Client: How does a nanobody grip a surface where charged side chains, which are costly to strip of water, lie among leucines and a tyrosine? That is the problem at this site on an HD domain-containing protein.

The target sequence: MPANIPSLPFEVETELERAIISDLDWLAGANWGEPRPGHPEGTIKSHIAEVLSNVDKYYLDNSYRESLRLIALVHDTFKHQVDESLPRSGENHHAMRARRFAERYLDHETDDAILEIIELHDEAYNSWQRGNRDGRWDKAEERATRLLSRLGDSLPLYLAFYQCDNETGDKDQSNLEWFREFVDSVRKEEK

The starting nanobody: QVQLQESGGGLVQAGGSLRLSCAASRSIASANLLNWYRQPPGMQRELVATIALNDHANYADSVKGRFTISRDRARNTVYLQMNSLKPEDTGVYYCNAVFLGVSKKDPDEYWGQGTQVTVSS

Computed backbone of the complex, before any changes:
């Protein structure tokens, strides 16, 4: 008999979702984590449940729903594999590890938006931190501009996911508000 | 419609090796999962190995380190290299291809006819 696989605090809806949650690498990551500031829910699977609840709250009858659910299942599920002795960049970044996992199930030609958003899901926050933590709002905007360029037509889906992900736990919303204002300002300049 | 045909089974003594092949009648390059299952005598069919869309492989604990799944996209063929065979590996081995999608409610799933592997002590 295989090792005990704990139940999940959410239901899956497609056979693709079922394949993902049946992957043992995913299960190891989903069970990882402890309560901490910003994440009182503790485990990755509890965080996913909060994100999925937000997807239903905002996008229940929306064409984005299935993509948002897949991003939610995968985006943070590989934090347990980050080597704390190394910089959190490149292949050692949890978002890149999550993208590599998603590539087991998703095709670059048809699912590129989902894969890109998984890889880039922290980049809006990282951009804001250049201003908020470092005092370099010029660098924050440079980084956010590169993010917008890379997202292209995927930006609306990215914004939808960022909202669902950021409105979890006890997180402050200043970063999301800043990013929305930044996107609006770029759109006004293009008109 | 995809037709799958296994080959390479047979009788082998414990400790020996076999290589199973599964030829597909159409492209399986986009299959999300390619699987080998086995059915031991008098038992239910069980998953042995999986190769994912990006060639990541997973194995049942009972075969890890002994079996290797691989595929040749150009030949539309999936392989199972079985080394250090044990009598417990005896059974009918089936190839399986699964096509999933972001919006698909039901998978498109295809099975081969099976090939017998018998490992004598």
């Amino acid at each position: 008999m295989p090792a005990n696989i704990p139940s999940l605090p959410f239901e899956v809806e497609t056979e693709l979702e079922r394949a993902i949650i049946s992957d043992l690498d995913w299960l190891a990551g989903a069970n990882w984590g402890e309560p901490r500031p910003g994440h009182p829910e503790g485990t990755i699977k509890s965080h996913i449940a909060e994100v999925l609840s937000n997807v239903d709250k905002y996008y229940l009858d929306n064409s984005y729903r299935e993509s948002l659910r897949l991003i939610a299942l995968v985006h943070d599920t590989f934090k347990h594999q980050v080597d704390e002795s190394l910089p959190r960049s490149g292949e050692n970044h949890h978002a890149m590890r999550a993208r590599r996992f998603a590539e087991r199930y998703l095709d670059h030609e048809t699912d590129d938006a989902i894969l890109e958003i998984i890889e880039l899901h922290d980049e809006a926050y990282n951009s804001w931190q250049r201003g908020n933590r470092d005092g370099r709002w010029d660098k924050a905007e440079e980084r956010a501009t590169r993010l917008l360029s890379r997202l292209g037509d995927s930006l609306p889906l990215y914004l939808a996911f960022y909202q669902c992900d950021n409105e979890t736990g006890d997180k402050d919303q200043s970063n999301l508000e800043w990013f929305r204002e930044f996107v609006d300002s770029v759109r006004k300049e293009e008109k | 419609q995809v037709q799958l045909q296994e080959s390479g089974g047979g009788l082998v003594q414990a400790g020996g090796s076999l290589r199973l092949s599964c030829a597909a009648s159409r492209s399986i390059a986009s299959a999300n999962l390619l699987n080998w299952y086995r059915q031991p005598p008098g038992m239910q069919r069980e998953l042995v190995a999986t190769i994912a869309l990006n060639d990541h492989a997973n194995y049942a604990d009972s075969v890890k380190g002994r079996f290797t799944i691989s595929r040749d996209r150009a030949r539309n063929t999936v392989y199972l290299q079985m080394n250090s065979l044990k009598p417990e590996d005896t059974g009918v081995y089936y190839c399986n291809a699964v096509f999933l999608g972001v919006s698909k409610k039901d998978p498109d799933e295809y099975w081969g006819q099976g090939t017998q592997v018998t490992v004598s002590s």

Consultant: It has to cover the nonpolar patches while leaving the polar groups water or a partner. At the start, the binder's CDR1 and CDR2 meet the target from Glu103 to Asp107, while CDR3 reaches target Glu15, Leu16, Glu66 and Leu70. Every structure and binding outcome here is computed, not measured in an assay. Numbering is sequential along each chain, rather than by an antibody scheme.

Client: What does the mutation A52F do in CDR2?

Consultant: Predicted binding is improved, and this mutant becomes the incumbent, the design we build on and compare against. Binder Ala52 touches only target Arg104, whereas phenylalanine also reaches the neighbouring Tyr105. The ring probably helps by covering more of this helix, since both arginine and tyrosine offer surfaces that suit an aromatic partner.

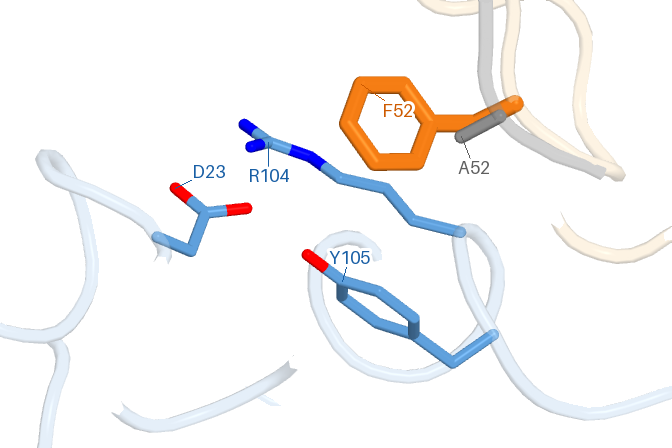
A52F beside target Asp23, Arg104 and Tyr105, with the old side chain gray, the new one orange and target residues blue. Only one of the repeated predictions is pictured each time, with dashes for its possible hydrogen bonds; the text goes by what most predictions agree on, which may be fewer bonds.

Client: And L100F, in CDR3?

Consultant: It reduces predicted binding, so Leu100 stays. Both side chains lie against target Glu15 and Leu16, but the mutant loses the hydrogen bond from binder Ser103 to target Glu66. The broad, rigid ring may nudge the loop without finding any new partner.

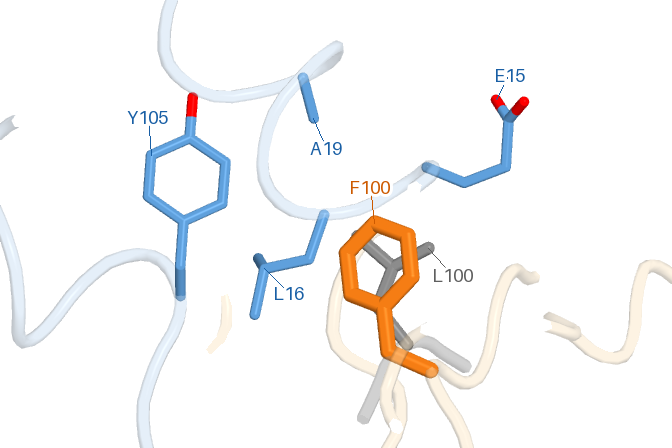
L100F with target Glu15, Leu16, Ala19 and Tyr105.

Client: What about S103T, further along that loop?

Consultant: Predicted binding improves, and the mutation is carried forward. Serine's hydrogen bond to target Glu66 gives way to a packing contact between threonine and the same residue. An exposed hydrogen bond competes with water and can be worth little, so the added methyl group, or the steadying effect of a branched side chain, may count for more.

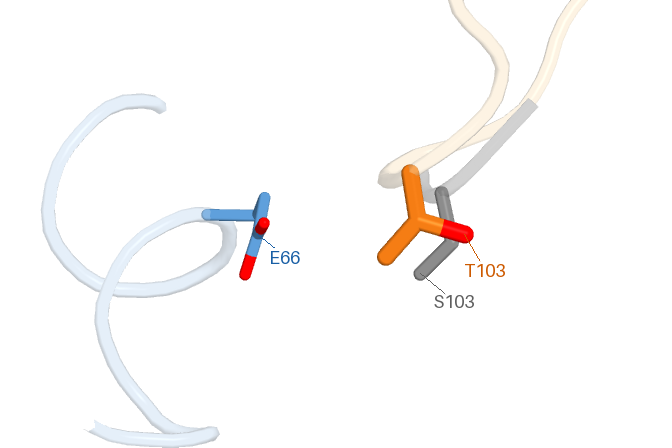
S103T next to target Glu66.

Client: How does P107A fare, also in CDR3?

Consultant: This improves predicted binding, so the incumbent now carries A52F, S103T and P107A. Alanine keeps proline's contact with target Glu15, and a backbone hydrogen bond appears between binder Lys105 and that glutamate. Removing the proline ring plausibly frees the loop to settle against the target's main chain.

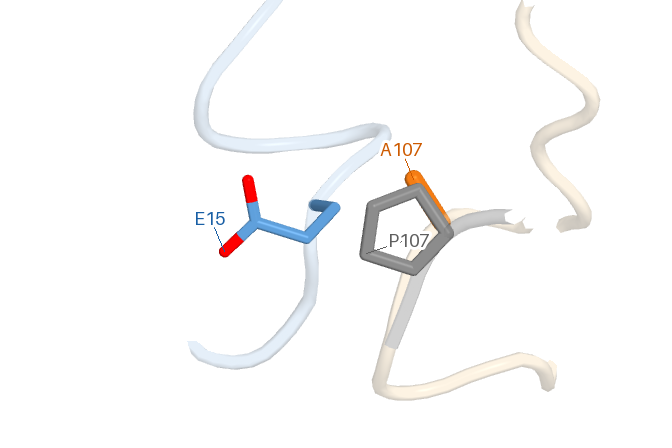
P107A alongside target Glu15.

Client: What happens with L33Y in CDR1?

Consultant: Predicted binding is sharply reduced, and Leu33 is kept. The leucine only grazes target Tyr105. Tyrosine presses against both Tyr105 and Ala19, and binder Leu53 also gains contact with Tyr105, but the backbone bond from binder Lys105 to target Glu15 disappears. The extra contacts may come at the cost of how the loops sit.

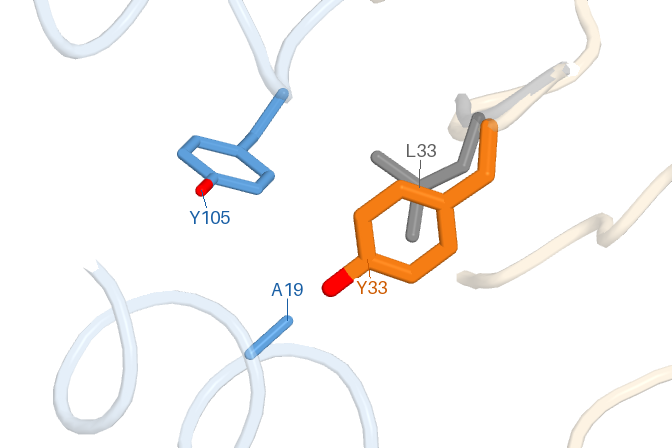
L33Y with target Ala19 and Tyr105.

Client: And N54S, in CDR2?

Consultant: Here predicted binding is reduced, and the incumbent stands. Binder Asn54 rests against target Glu103 and Arg104, which the shorter serine hardly reaches. Serine is polar too, but seems to lack the length to cover this charged pair.

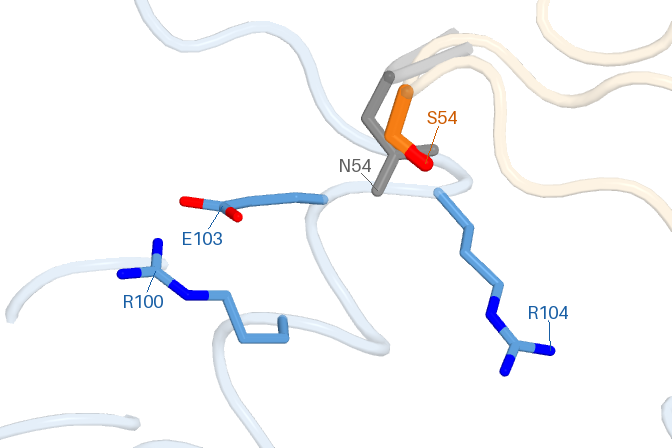
N54S near target Arg100, Glu103 and Arg104.

Client: What does L100I do?

Consultant: It brings a large reduction in predicted binding and is dropped. Isoleucine still meets target Glu15 and Leu16, yet binder Val102 loses target Glu66 and Ile114, and the backbone bond from binder Lys105 to Glu15 breaks. Isoleucine is leucine's size but branches nearer the backbone. Together with the phenylalanine mutant, this suggests that the shape at position 100 sets the placement of the rest of CDR3.

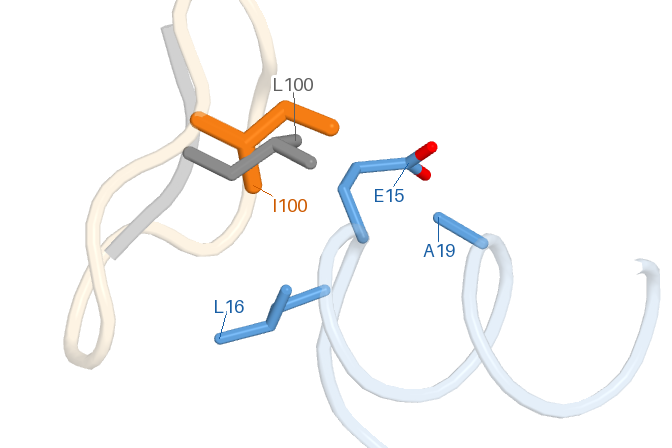
L100I with target Glu15, Leu16 and Ala19.

Client: How about K104H in CDR3?

Consultant: Predicted binding is greatly reduced, so the lysine remains. Binder Lys104 merely brushes target Thr14 and Glu15. Histidine makes backbone hydrogen bonds with target Glu15 and Leu16 and leans on Leu16, but binder Val102 comes away from target Glu66, Leu70 and Ile114. The loop appears to trade a valuable nonpolar anchor for bonds that do not repay the loss.

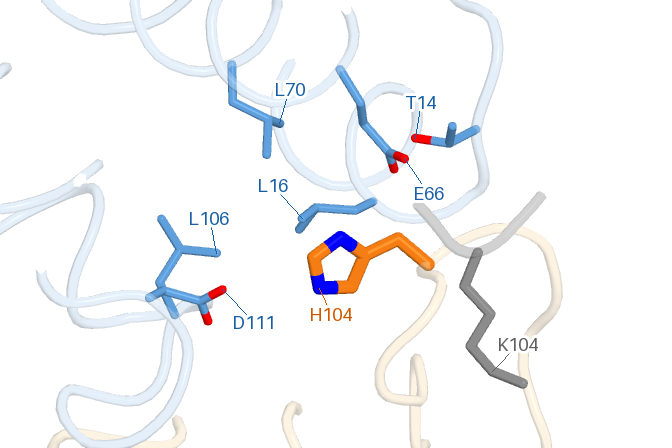
K104H amid target Thr14, Leu16, Glu66, Leu70, Leu106 and Asp111.

Client: What comes of L53K in CDR2?

Consultant: A steep reduction in predicted binding, which leaves the incumbent in place. Like leucine, lysine keeps the backbone hydrogen bond to target Arg104 and touches target Leu106 and Asp107. Over in CDR3, the bond from binder Lys105 to target Glu15 is lost. The local contacts do not explain the drop, though a flexible, charged chain may fit here less snugly, even with an aspartate nearby.

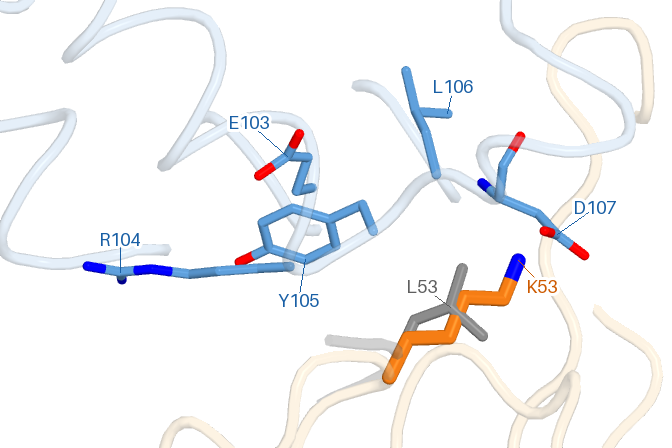
L53K beside target Glu103, Arg104, Tyr105, Leu106 and Asp107.

Client: And N54L?

Consultant: Predicted binding is strongly reduced, and Asn54 stays. Asparagine lies against target Glu103 and Arg104, but the leucine mutant cannot be placed reliably on the target, so its contacts are unknown. Leucine is roughly similar in shape and lacks the polar amide. Taken with serine, it hints that this position needs both reach and polarity.

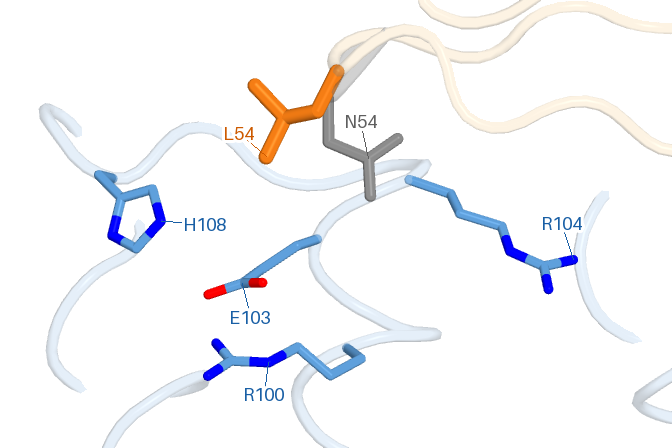
N54L with target Arg100, Glu103, Arg104 and His108.

Client: What is the effect of L53I?

Consultant: Predicted binding is much reduced, so Leu53 is retained. The backbone bond to target Arg104 and the contact with target Asp107 survive, but isoleucine meets target Tyr105 instead of Leu106. Since lysine keeps the Leu106 contact and also does poorly, merely touching that residue is not enough. Leucine's particular nonpolar shape seems to matter.

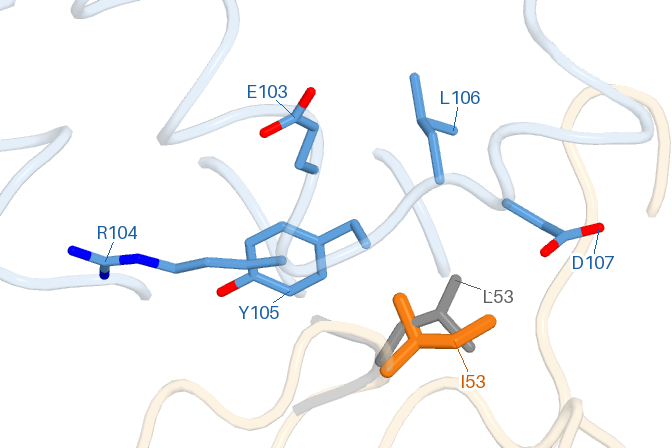
L53I beside target Glu103, Arg104, Tyr105, Leu106 and Asp107.

Client: How does H56Y do, in the same loop?

Consultant: Predicted binding is essentially unchanged, and the incumbent keeps its histidine. Binder His56, hydrogen-bonded to target Arg104 in the starting design, simply rests against it in the incumbent, and tyrosine does the same. Either flat ring apparently serves beside the arginine.

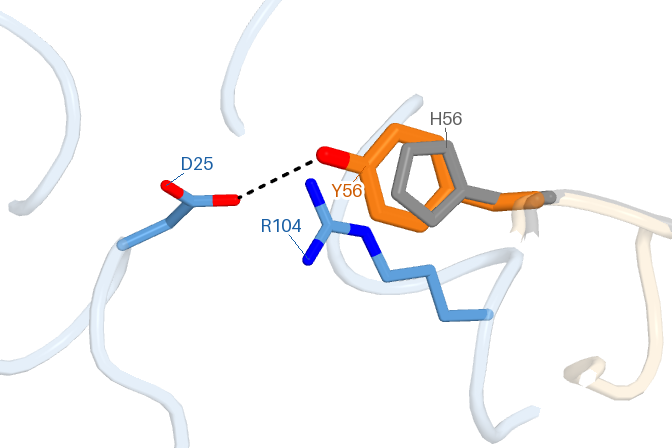
H56Y near target Asp25 and Arg104.

Client: What about L100S?

Consultant: It reduces predicted binding severely and is set aside. Leucine covers target Glu15 and Leu16, while the serine mutant has no dependable binding position from which to read contacts. A small polar group would presumably leave that patch uncovered, so leucine looks the best fit of the side chains tried here.

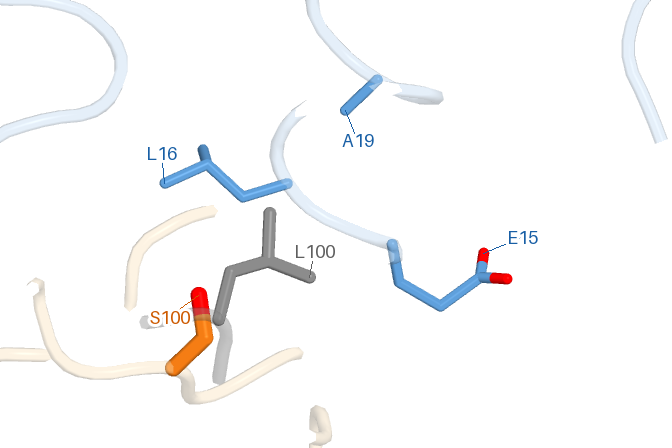
L100S laid onto the earlier design's pose, with target Glu15, Leu16 and Ala19.

Client: And V102S, in CDR3?

Consultant: Predicted binding is heavily reduced, and the valine stays. Binder Val102 nestles against target Glu66, Leu70 and Ile114, whereas serine makes no lasting contact. Binder Thr103 also loses target Glu66, and binder Lys105 loses its bond to target Glu15. Meanwhile, binder Lys104 gains a backbone bond and packing with target Leu16. As with K104H, the loop seems to shift toward Leu16, and that does not make up for the missing anchor.

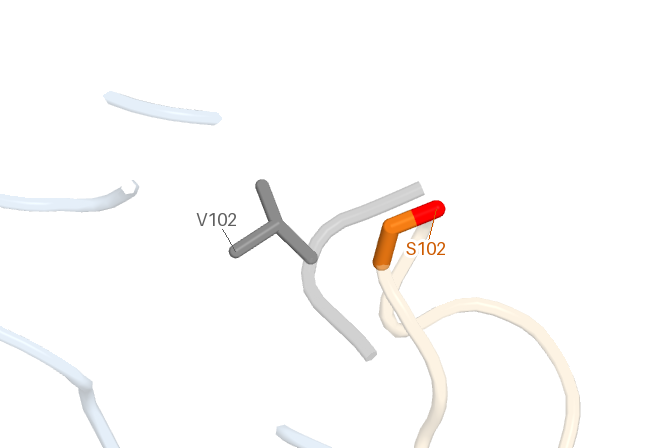
V102S with the old binder laid onto the new pose, where no target residue is close enough to be drawn.

Client: What does L33T do in CDR1?

Consultant: The reduction in predicted binding is large, and the incumbent holds. Leucine's faint contact with target Tyr105 is gone with threonine, and binder Val102 loses target Ile114. With both a larger and a smaller replacement disturbing CDR3 contacts, Leu33 may support the binder's own loops, although the interface alone cannot establish that.

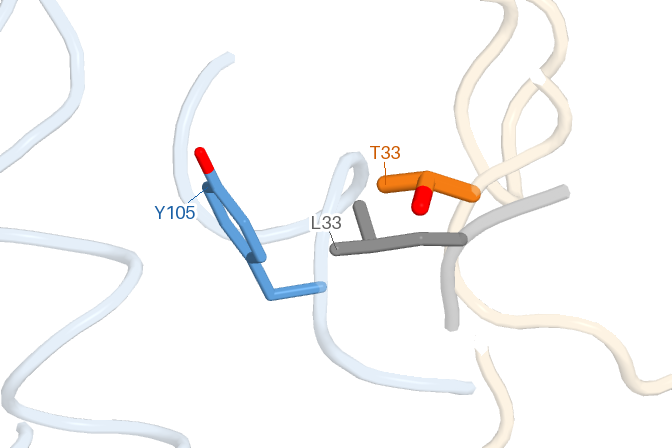
L33T next to target Tyr105.

Client: Which design is best overall?

Consultant: The one carrying A52F, S103T and P107A. Its predicted binding is greatly improved over the start, and its interface is modelled with confidence.

Its sequence: QVQLQESGGGLVQAGGSLRLSCAASRSIASANLLNWYRQPPGMQRELVATIFLNDHANYADSVKGRFTISRDRARNTVYLQMNSLKPEDTGVYYCNAVFLGVTKKDADEYWGQGTQVTVSS

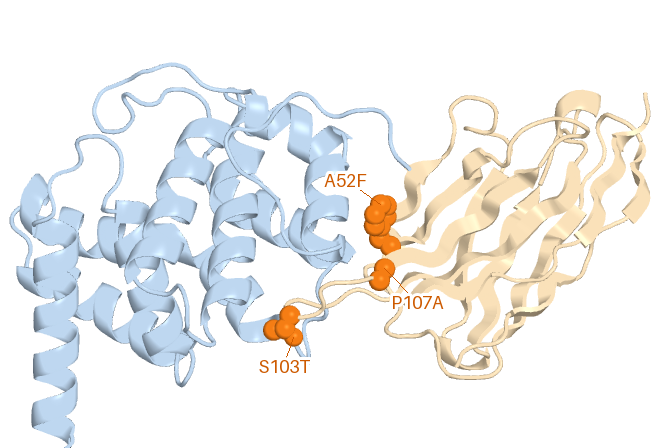
The final complex, with the target pale blue, the binder pale orange and side chains that differ from the start as orange spheres.

Client: So what does this target want from a binder?

Consultant: The predictions favor a close fit in two regions. Around target Arg104 and Tyr105, they favor an aromatic ring at binder position 52, leucine at 53 and the mid-sized polar asparagine at 54, with histidine or tyrosine at 56. Binder Asn32 and the main chain of Leu53 hydrogen-bond to the target's backbone there, and Leu33 is worth keeping despite its slight contact.

In CDR3, they favor leucine at 100 against target Glu15 and Leu16, and nonpolar valine at 102 against target Glu66, Leu70 and Ile114. Threonine is preferred to serine at 103, lysine to histidine at 104, and alanine to proline at 107, where it goes with a backbone bond from binder Lys105 to target Glu15.

They disfavor swapping these leucines even for their isomer isoleucine where that was tried, putting polar groups at the nonpolar anchors, shortening Asn54 or making it greasy, and gaining new contacts at the price of dislodging CDR3.